The site on this DinB family protein posed a problem of mixed chemistry. Aromatic rings and histidines lay among acidic side chains, bordered by loops carrying prolines and basic residues, so a binder had to cover nonpolar surface while accommodating both kinds of charge. The structures and binding effects described here were inferred by computation, and none was measured.

Target sequence: MTWTAPAITRTPEISVGDERPMLESWLDYHRQTLLLKCAGLTADQLRTPSVEPSGLTLLGLVRHLAEVEAWWFRENFAGQRVDYPYYTPEHPDADHDVSTADAEADFATYHREVELARAAVAGRSLDETFTEVGPKRRTFNLRWVYLHMIEEYARHNGHADLIRERIDGVTGE

Starting minibinder, 64 residues in three helices: GMREQLRRLAWFHDAQDIFNHLLQRQATEALAAGDISDEERRAYRAQLVEQLELQAELIVQQAQ

Predicted starting complex, target first:
Amino acid sequence: MTWTAPAITRTPEISVGDERPMLESWLDYHRQTLLLKCAGLTADQLRTPSVEPSGLTLLGLVRHLAEVEAWWFRENFAGQRVDYPYYTPEHPDADHDVSTADAEADFATYHREVELARAAVAGRSLDETFTEVGPKRRTFNLRWVYLHMIEEYARHNGHADLIRERIDGVTGE
Amino acid sequence: GMREQLRRLAWFHDAQDIFNHLLQRQATEALAAGDISDEERRAYRAQLVEQLELQAELIVQQAQ
Repeated sequence: MTWTAPAITRTPEISVGDERPMLESWLDYHRQTLLLKCAGLTADQLRTPSVEPSGLTLLGLVRHLAEVEAWWFRENFAGQRVDYPYYTPEHPDADHDVSTADAEADFATYHREVELARAAVAGRSLDETFTEVGPKRRTFNLRWVYLHMIEEYARHNGHADLIRERIDGVTGE
Repeated sequence: GMREQLRRLAWFHDAQDIFNHLLQRQATEALAAGDISDEERRAYRAQLVEQLELQAELIVQQAQ
């Protein structure tokens, strides 16, 4: 049996509601869109950089976004010490080095990081501020993190659209 | 090499910040544990300086 990325049905973004539920539904829609672009593909297909000269792959995007979830929600906002699943100082692009990656394990890591991100911000106000880790010392609030994460996913889902189309001809948002 | 790896990070939001954080954290934790020699401390500091200089070069190149 060959593992393939799981099927997924997206939950529509809400268009009327309180701000927190709206931001959450938009982020979740984009999280689900990333997974939809992978659905039904084999690990070899997920590792394929199908849009030359770019080295971007669908699996690399899944790995990347798992680390960005941890970076903004868990380490920056919630102040947790995060052990990142791929990055090390010796291998700063390890998330995109997918040639021998275990796709099933990487999907499990992505889902776990999303669950941890949700837990890290549960019950916290959108107005709560924090200072980013790192030398720039900029101040943001949780609302900004949701907007930034929606932007991050929307941009990379645009990359995923083209990568998927070149693998097997599947299109759509 | 490291320079080419860092150029690839420019396509990904936040990736350079994550890398810089992990490099600084590695050095800080080694110093706190008391296991770092003077030579290792100098090496971590040199590595951080090299990274900051490389980021500055990449910013200048992108502004061209």

Each round mutated the template, meaning the best binder up to that point, and only a better-ranked variant replaced it.

## Round 1

Gln5Met/Ala15Val/Asp17Thr/Leu23Phe altered helices 1 and 2. Binder Gln5 had rested on target Pro92 and Asp93, and Asp17 on target Trp71, while Ala15 and Leu23 grazed target Tyr87 and Pro89, respectively. The variant ranked worse. It could not be placed reliably, and no single mutation could be blamed.

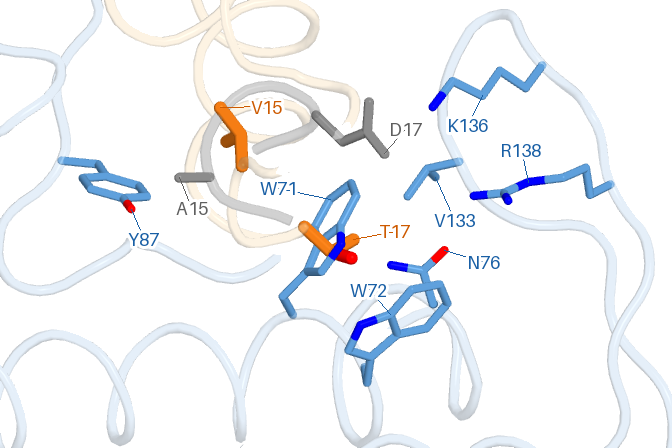
Asp17Thr and Ala15Val overlaid on the template's pose near target Trp71 and Tyr87, with old side chains gray, new ones orange and target residues blue. The close-ups each come from a single predicted structure, whose polar contacts are dashed; only those that persist from model to model count as bonds in the text.

## Round 2

Leu52Glu replaced a helix 3 leucine that had no persistent target contact. Computed binding went up, and the mutation was kept. Glu52 also lacked a steady partner, but binder Gln55 gained target Pro135, while binder Met2, Gln5 and Phe19 lost contacts along the target's Pro89–Asp93 loop. These shifts did not clearly explain the gain.

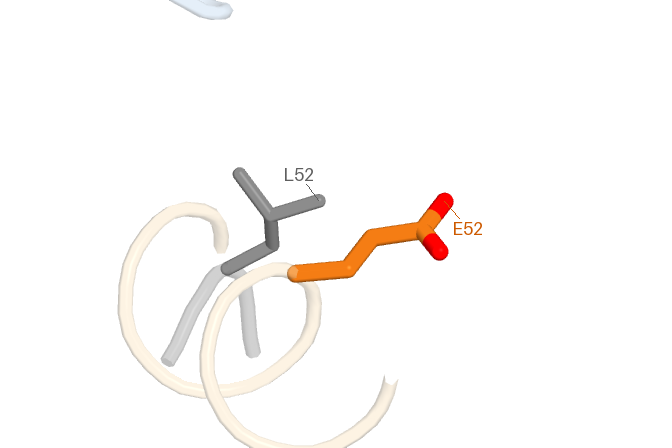
Leu52Glu, with the old binder overlaid on the new pose.

## Round 3

Gln5Val put a branched side chain in helix 1, where glutamine had leaned on target Pro92. By the model, the variant was less likely to bind. No dependable pose emerged, though valine's low helix propensity may have contributed.

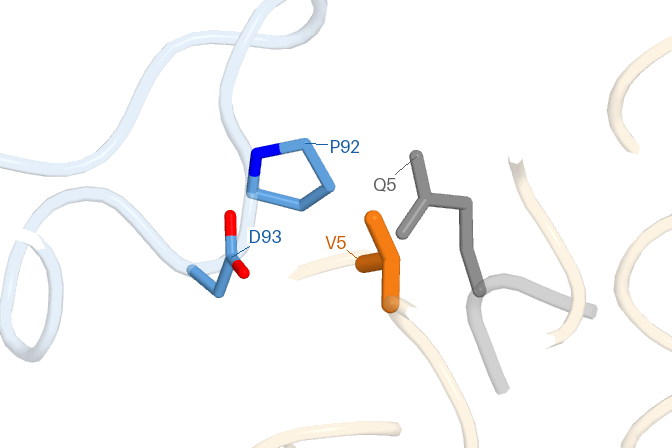
Gln5Val beside target Pro92 and Asp93.

## Round 4

Arg8Ala/Asp14His/Asp17Ile/Gln55Asn spanned all three helices. Binder Arg8 and Asp17 had formed salt bridges with target Asp93 and Lys136, respectively; Asp14 had hydrogen-bonded to target Trp72 and His148, and Gln55 had touched target Pro135. Computed binding went down, and the binder's position became uncertain. Lost charge pairing was a plausible cause, but the mutations were not separated.

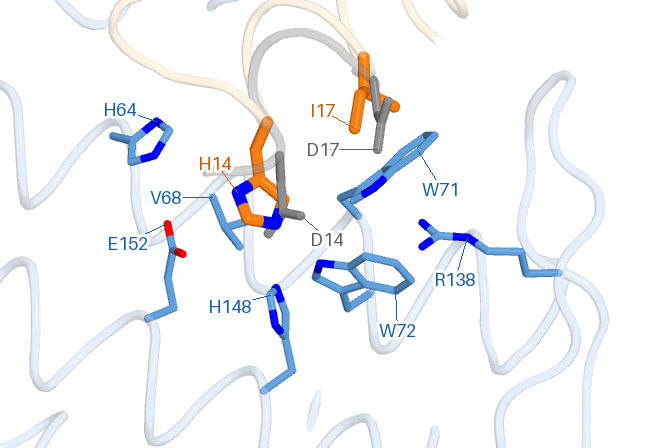
Asp14His and Asp17Ile near target Trp71, Trp72 and His148.

## Round 5

Asp14Ile/Glu29Ile exchanged two helix 2 acids for hydrocarbon. Asp14 had lain against target Trp71 while bonding to Trp72 and His148, and binder Glu29 had paired with target Arg81. This variant ranked far worse and gave no trustworthy pose. Isoleucine could supply neither the hydrogen bonds nor the salt bridge, and either loss may have mattered.

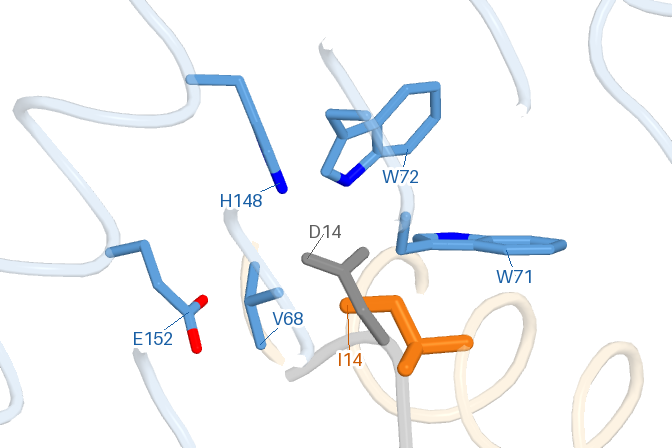
Asp14Ile overlaid on the template's pose near target Trp71, Trp72 and His148.

## Round 6

Leu23Ser shortened a helix 2 residue that only brushed target Pro89. Computed binding fell, and the binding mode was unresolved. So faint a contact hardly explained the drop; leucine may instead have stabilized the binder's own helix.

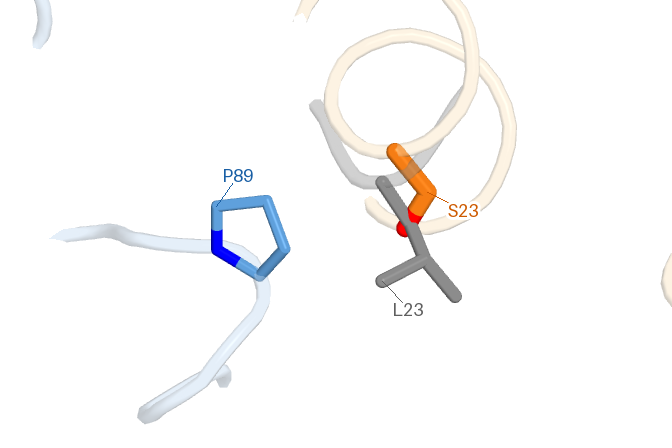
Leu23Ser beside target Pro89.

## Round 7

Asn20Leu changed a helix 2 position with no regular target partner. The variant ranked better and became the template. Leu20 made no lasting contact either, and binder Leu9 lost target Asp93. Leucine's stronger helical preference offered a likelier reason than the contacts did.

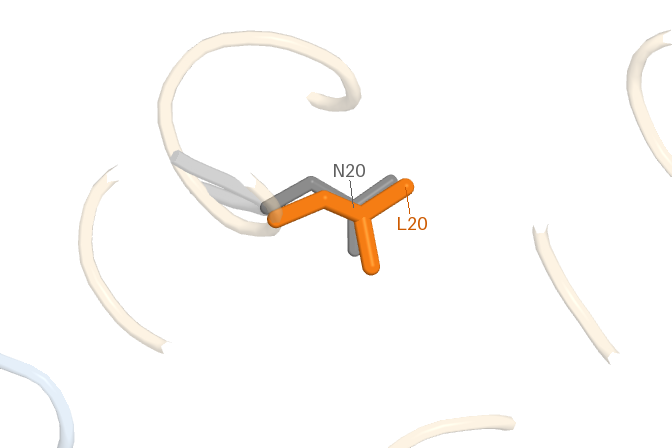
Asn20Leu, with no target residue near enough to show.

## Round 8

Phe12Ser removed a ring that had lain against target His64 from the loop preceding helix 2. The model judged binding more likely, and serine was carried forward. Ser12 only skimmed target His64 and Glu152, but binder Trp11 gained target His64, Asp14 gained target Val68, and Leu9 regained target Asp93. The smaller residue probably let its neighbors settle closer.

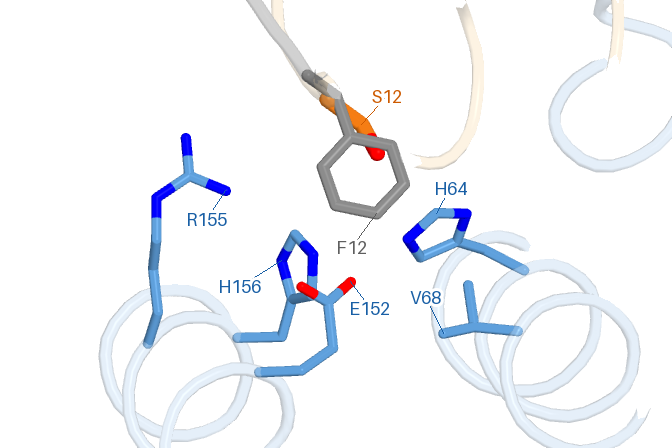
Phe12Ser near target His64, Val68 and Glu152.

## Round 9

Gln5Val/Gln51Val replaced one glutamine touching target Pro92 and another, in helix 3, without a stable contact. Computed binding rose, and both mutations entered the template. Val5 still met target Pro92, and Val51 found no steady partner. Binder Ile59 gained target Pro135, while Leu9 and Phe19 lost target Pro92 and Tyr87, respectively. Because Gln5Val alone had ranked worse, Gln51Val was the likelier contributor, although the template had since changed.

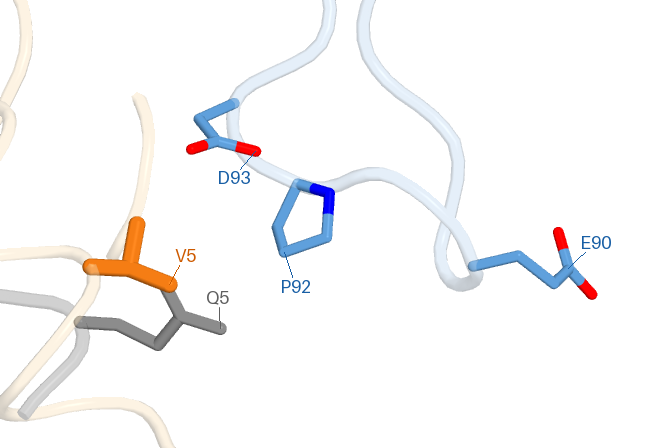
Gln5Val near target Glu90, Pro92 and Asp93.

## Round 10

In Trp11Gln/Asp14Phe, one aromatic ring was removed and another introduced. The loop tryptophan had nestled among target Leu56, His64, His96 and His156, and Asp14 had bonded to target Trp72 and His148. The pair ranked worse. Gln11 held no consistent contact, and Phe14 met target His64, Glu67, Val68 and Trp71 without hydrogen bonds. The new packing apparently did not repay what the two positions lost.

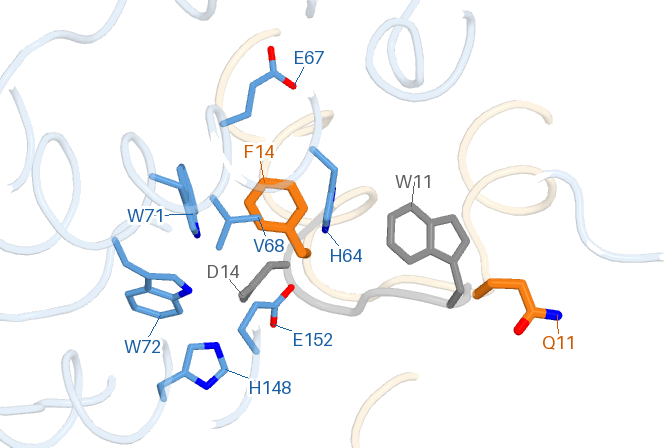
Asp14Phe and Trp11Gln with target His64, Glu67, Val68 and Trp71.

## Round 11

Val5Thr introduced a hydroxyl where valine touched target Pro92. Computed binding was essentially unchanged, so the template kept valine. Threonine made the same contact, probably because the two side chains have similar shapes.

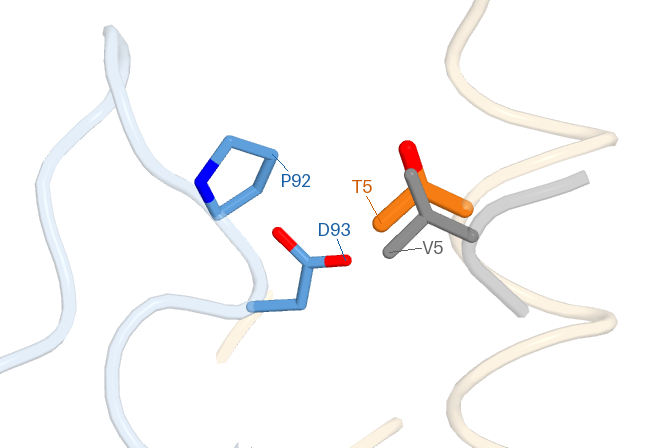
Val5Thr beside target Pro92 and Asp93.

## Round 12

Asp14His replaced the acid that bonded to target Trp72 and His148 near the like-charged Glu152. The variant ranked about level with the template and was not adopted. His14 kept both hydrogen bonds and added one to target Glu152, but lost target Trp71, and binder Trp11 lost its backbone hydrogen bond to target Arg155. Gains and losses may have canceled.

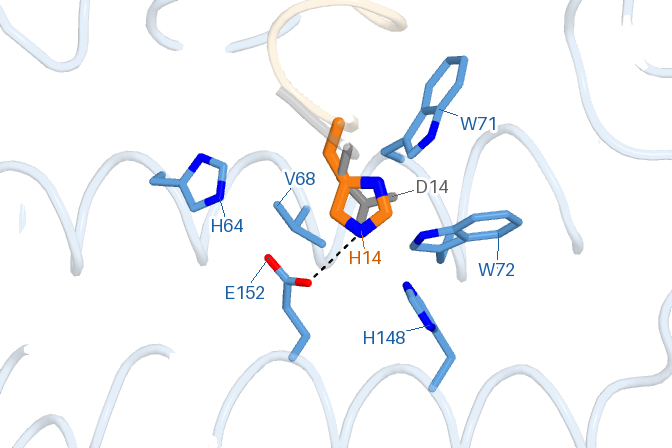
Asp14His among target Trp72, His148 and Glu152.

## Round 13

Val5Thr/Phe19Tyr/Glu40Asp/Gln55Gly involved every helix. Val5 and Phe19 had touched target Pro92, Gln55 had touched target Pro135, and Glu40 had no steady partner. Computed binding went up, and all four were retained. Thr5 and Tyr19 stayed on target Pro92, whereas Gly55 scarcely reached the target. Binder Asp17 gained a salt bridge to target Arg138 while nearing the target's acidic Glu132; binder Leu9 regained target Pro92, and Ile59 left target Pro135. The added bridge may have helped, but no mutation could be credited alone.

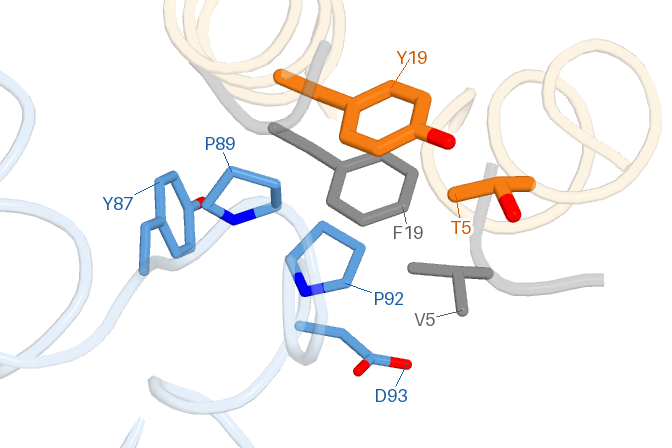
Phe19Tyr and Val5Thr near target Tyr87, Pro89 and Pro92.

## Round 14

Asp17Ile/Arg25Lys changed two charged residues in helix 2. Asp17 had paired with target Lys136 and Arg138, while Arg25 had bridged target Glu75 and Asp83 and hydrogen-bonded to the target's Val82 backbone. By the model, binding became far less likely. Ile17 retained only target Trp71, and Lys25 was left near the like-charged target Arg81 without its bridges. Binder Glu52 and Gln62 also lost their links to target Arg137 and Lys136. The breakdown of both polar networks probably caused the drop, in unknown proportions.

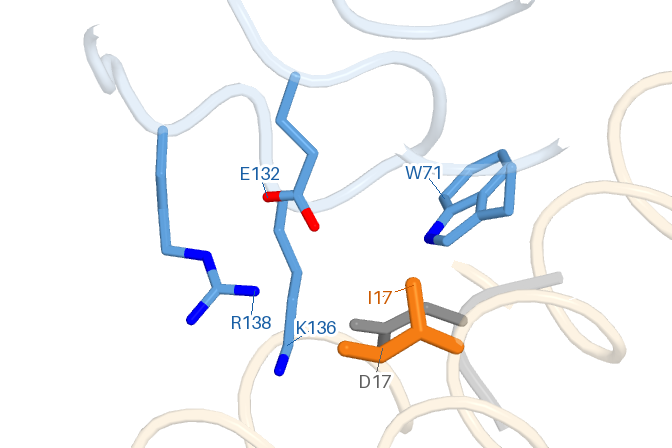
Asp17Ile near target Trp71, Lys136 and Arg138.

## Round 15

Gln62Glu placed a charge on a helix 3 residue that had hydrogen-bonded to target Lys136. Computed binding held about steady, and glutamine stayed. Glu62 formed salt bridges with target Lys136 and Arg138, whose benefit may have been offset by the cost of shedding water.

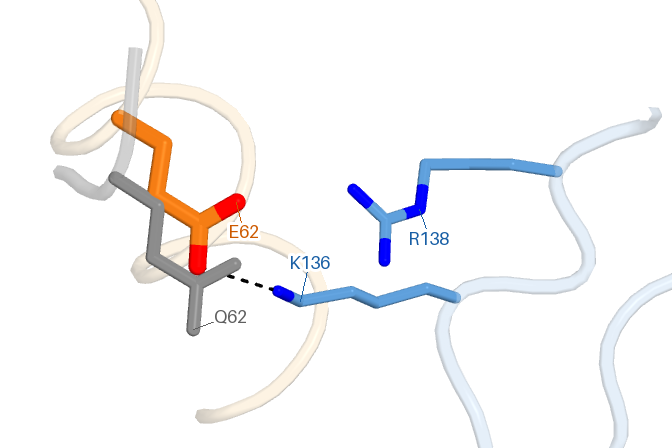
Gln62Glu beside target Lys136 and Arg138.

## Round 16

Gly55Trp added a large ring in helix 3, where glycine had lightly touched target Pro135 and Lys136. The variant ranked worse. Trp55 lay against target Gly134 and Pro135, but binder Asp17 lost its bridge to target Arg138, and binder Leu20 lost a contact with target Pro135. The bulk probably disturbed the fit against this loop.

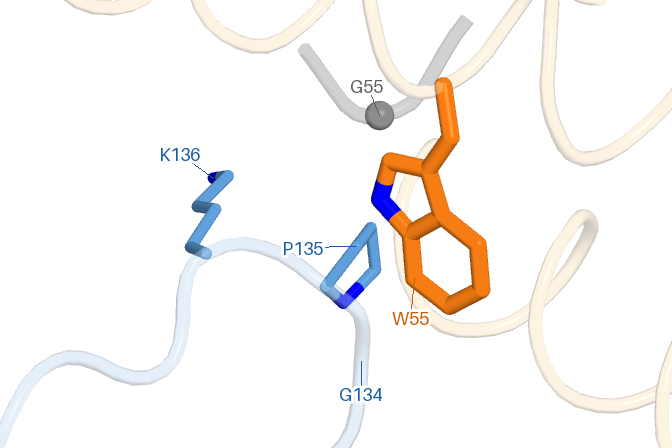
Gly55Trp against target Gly134, Pro135 and Lys136.

## The best design and the site's preferences

The round 13 template was the best overall and ranked far better than the start, with a confidently predicted interface. It carried Gln5Thr/Phe12Ser/Phe19Tyr/Asn20Leu/Glu40Asp/Gln51Val/Leu52Glu/Gln55Gly.

Final sequence: GMRETLRRLAWSHDAQDIYLHLLQRQATEALAAGDISDEDRRAYRAQLVEVEELGAELIVQQAQ

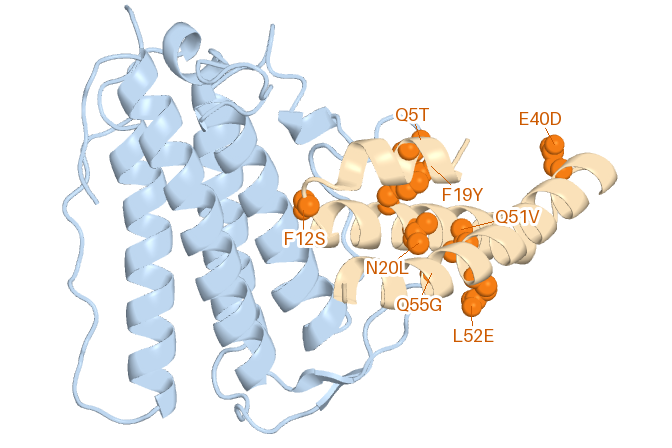
The final complex, with the target pale blue, the binder pale orange and side chains differing from the start as orange spheres.

The predictions favored a binder whose second helix and preceding loop carried most of the interface. In the loop, they preferred tryptophan at position 11, against target Leu56, His64, His96 and His156, with a small neighbor at 12. Position 14 suited a hydrogen-bonding partner for target Trp72 and His148, either aspartate or histidine. Binder Ile18, His21 and Leu22, never varied, covered target Trp71, Tyr84 and Tyr87.

Around this center, the favored design matched charges: binder Arg8 with target Asp93, Asp17 with target Lys136 and Arg138, Arg25 with target Glu75 and Asp83, Glu29 with target Arg81, and Glu52 with target Arg137. Leucine was preferred at binder positions 20 and 23, and binder Leu20 and Val51 met target Pro135. The predictions disfavored bulky rings at binder positions 12 and 55. They also disfavored variants with nonpolar residues at 14 or 17, glutamine at 11 or lysine at 25, although those changes were tested only in combinations.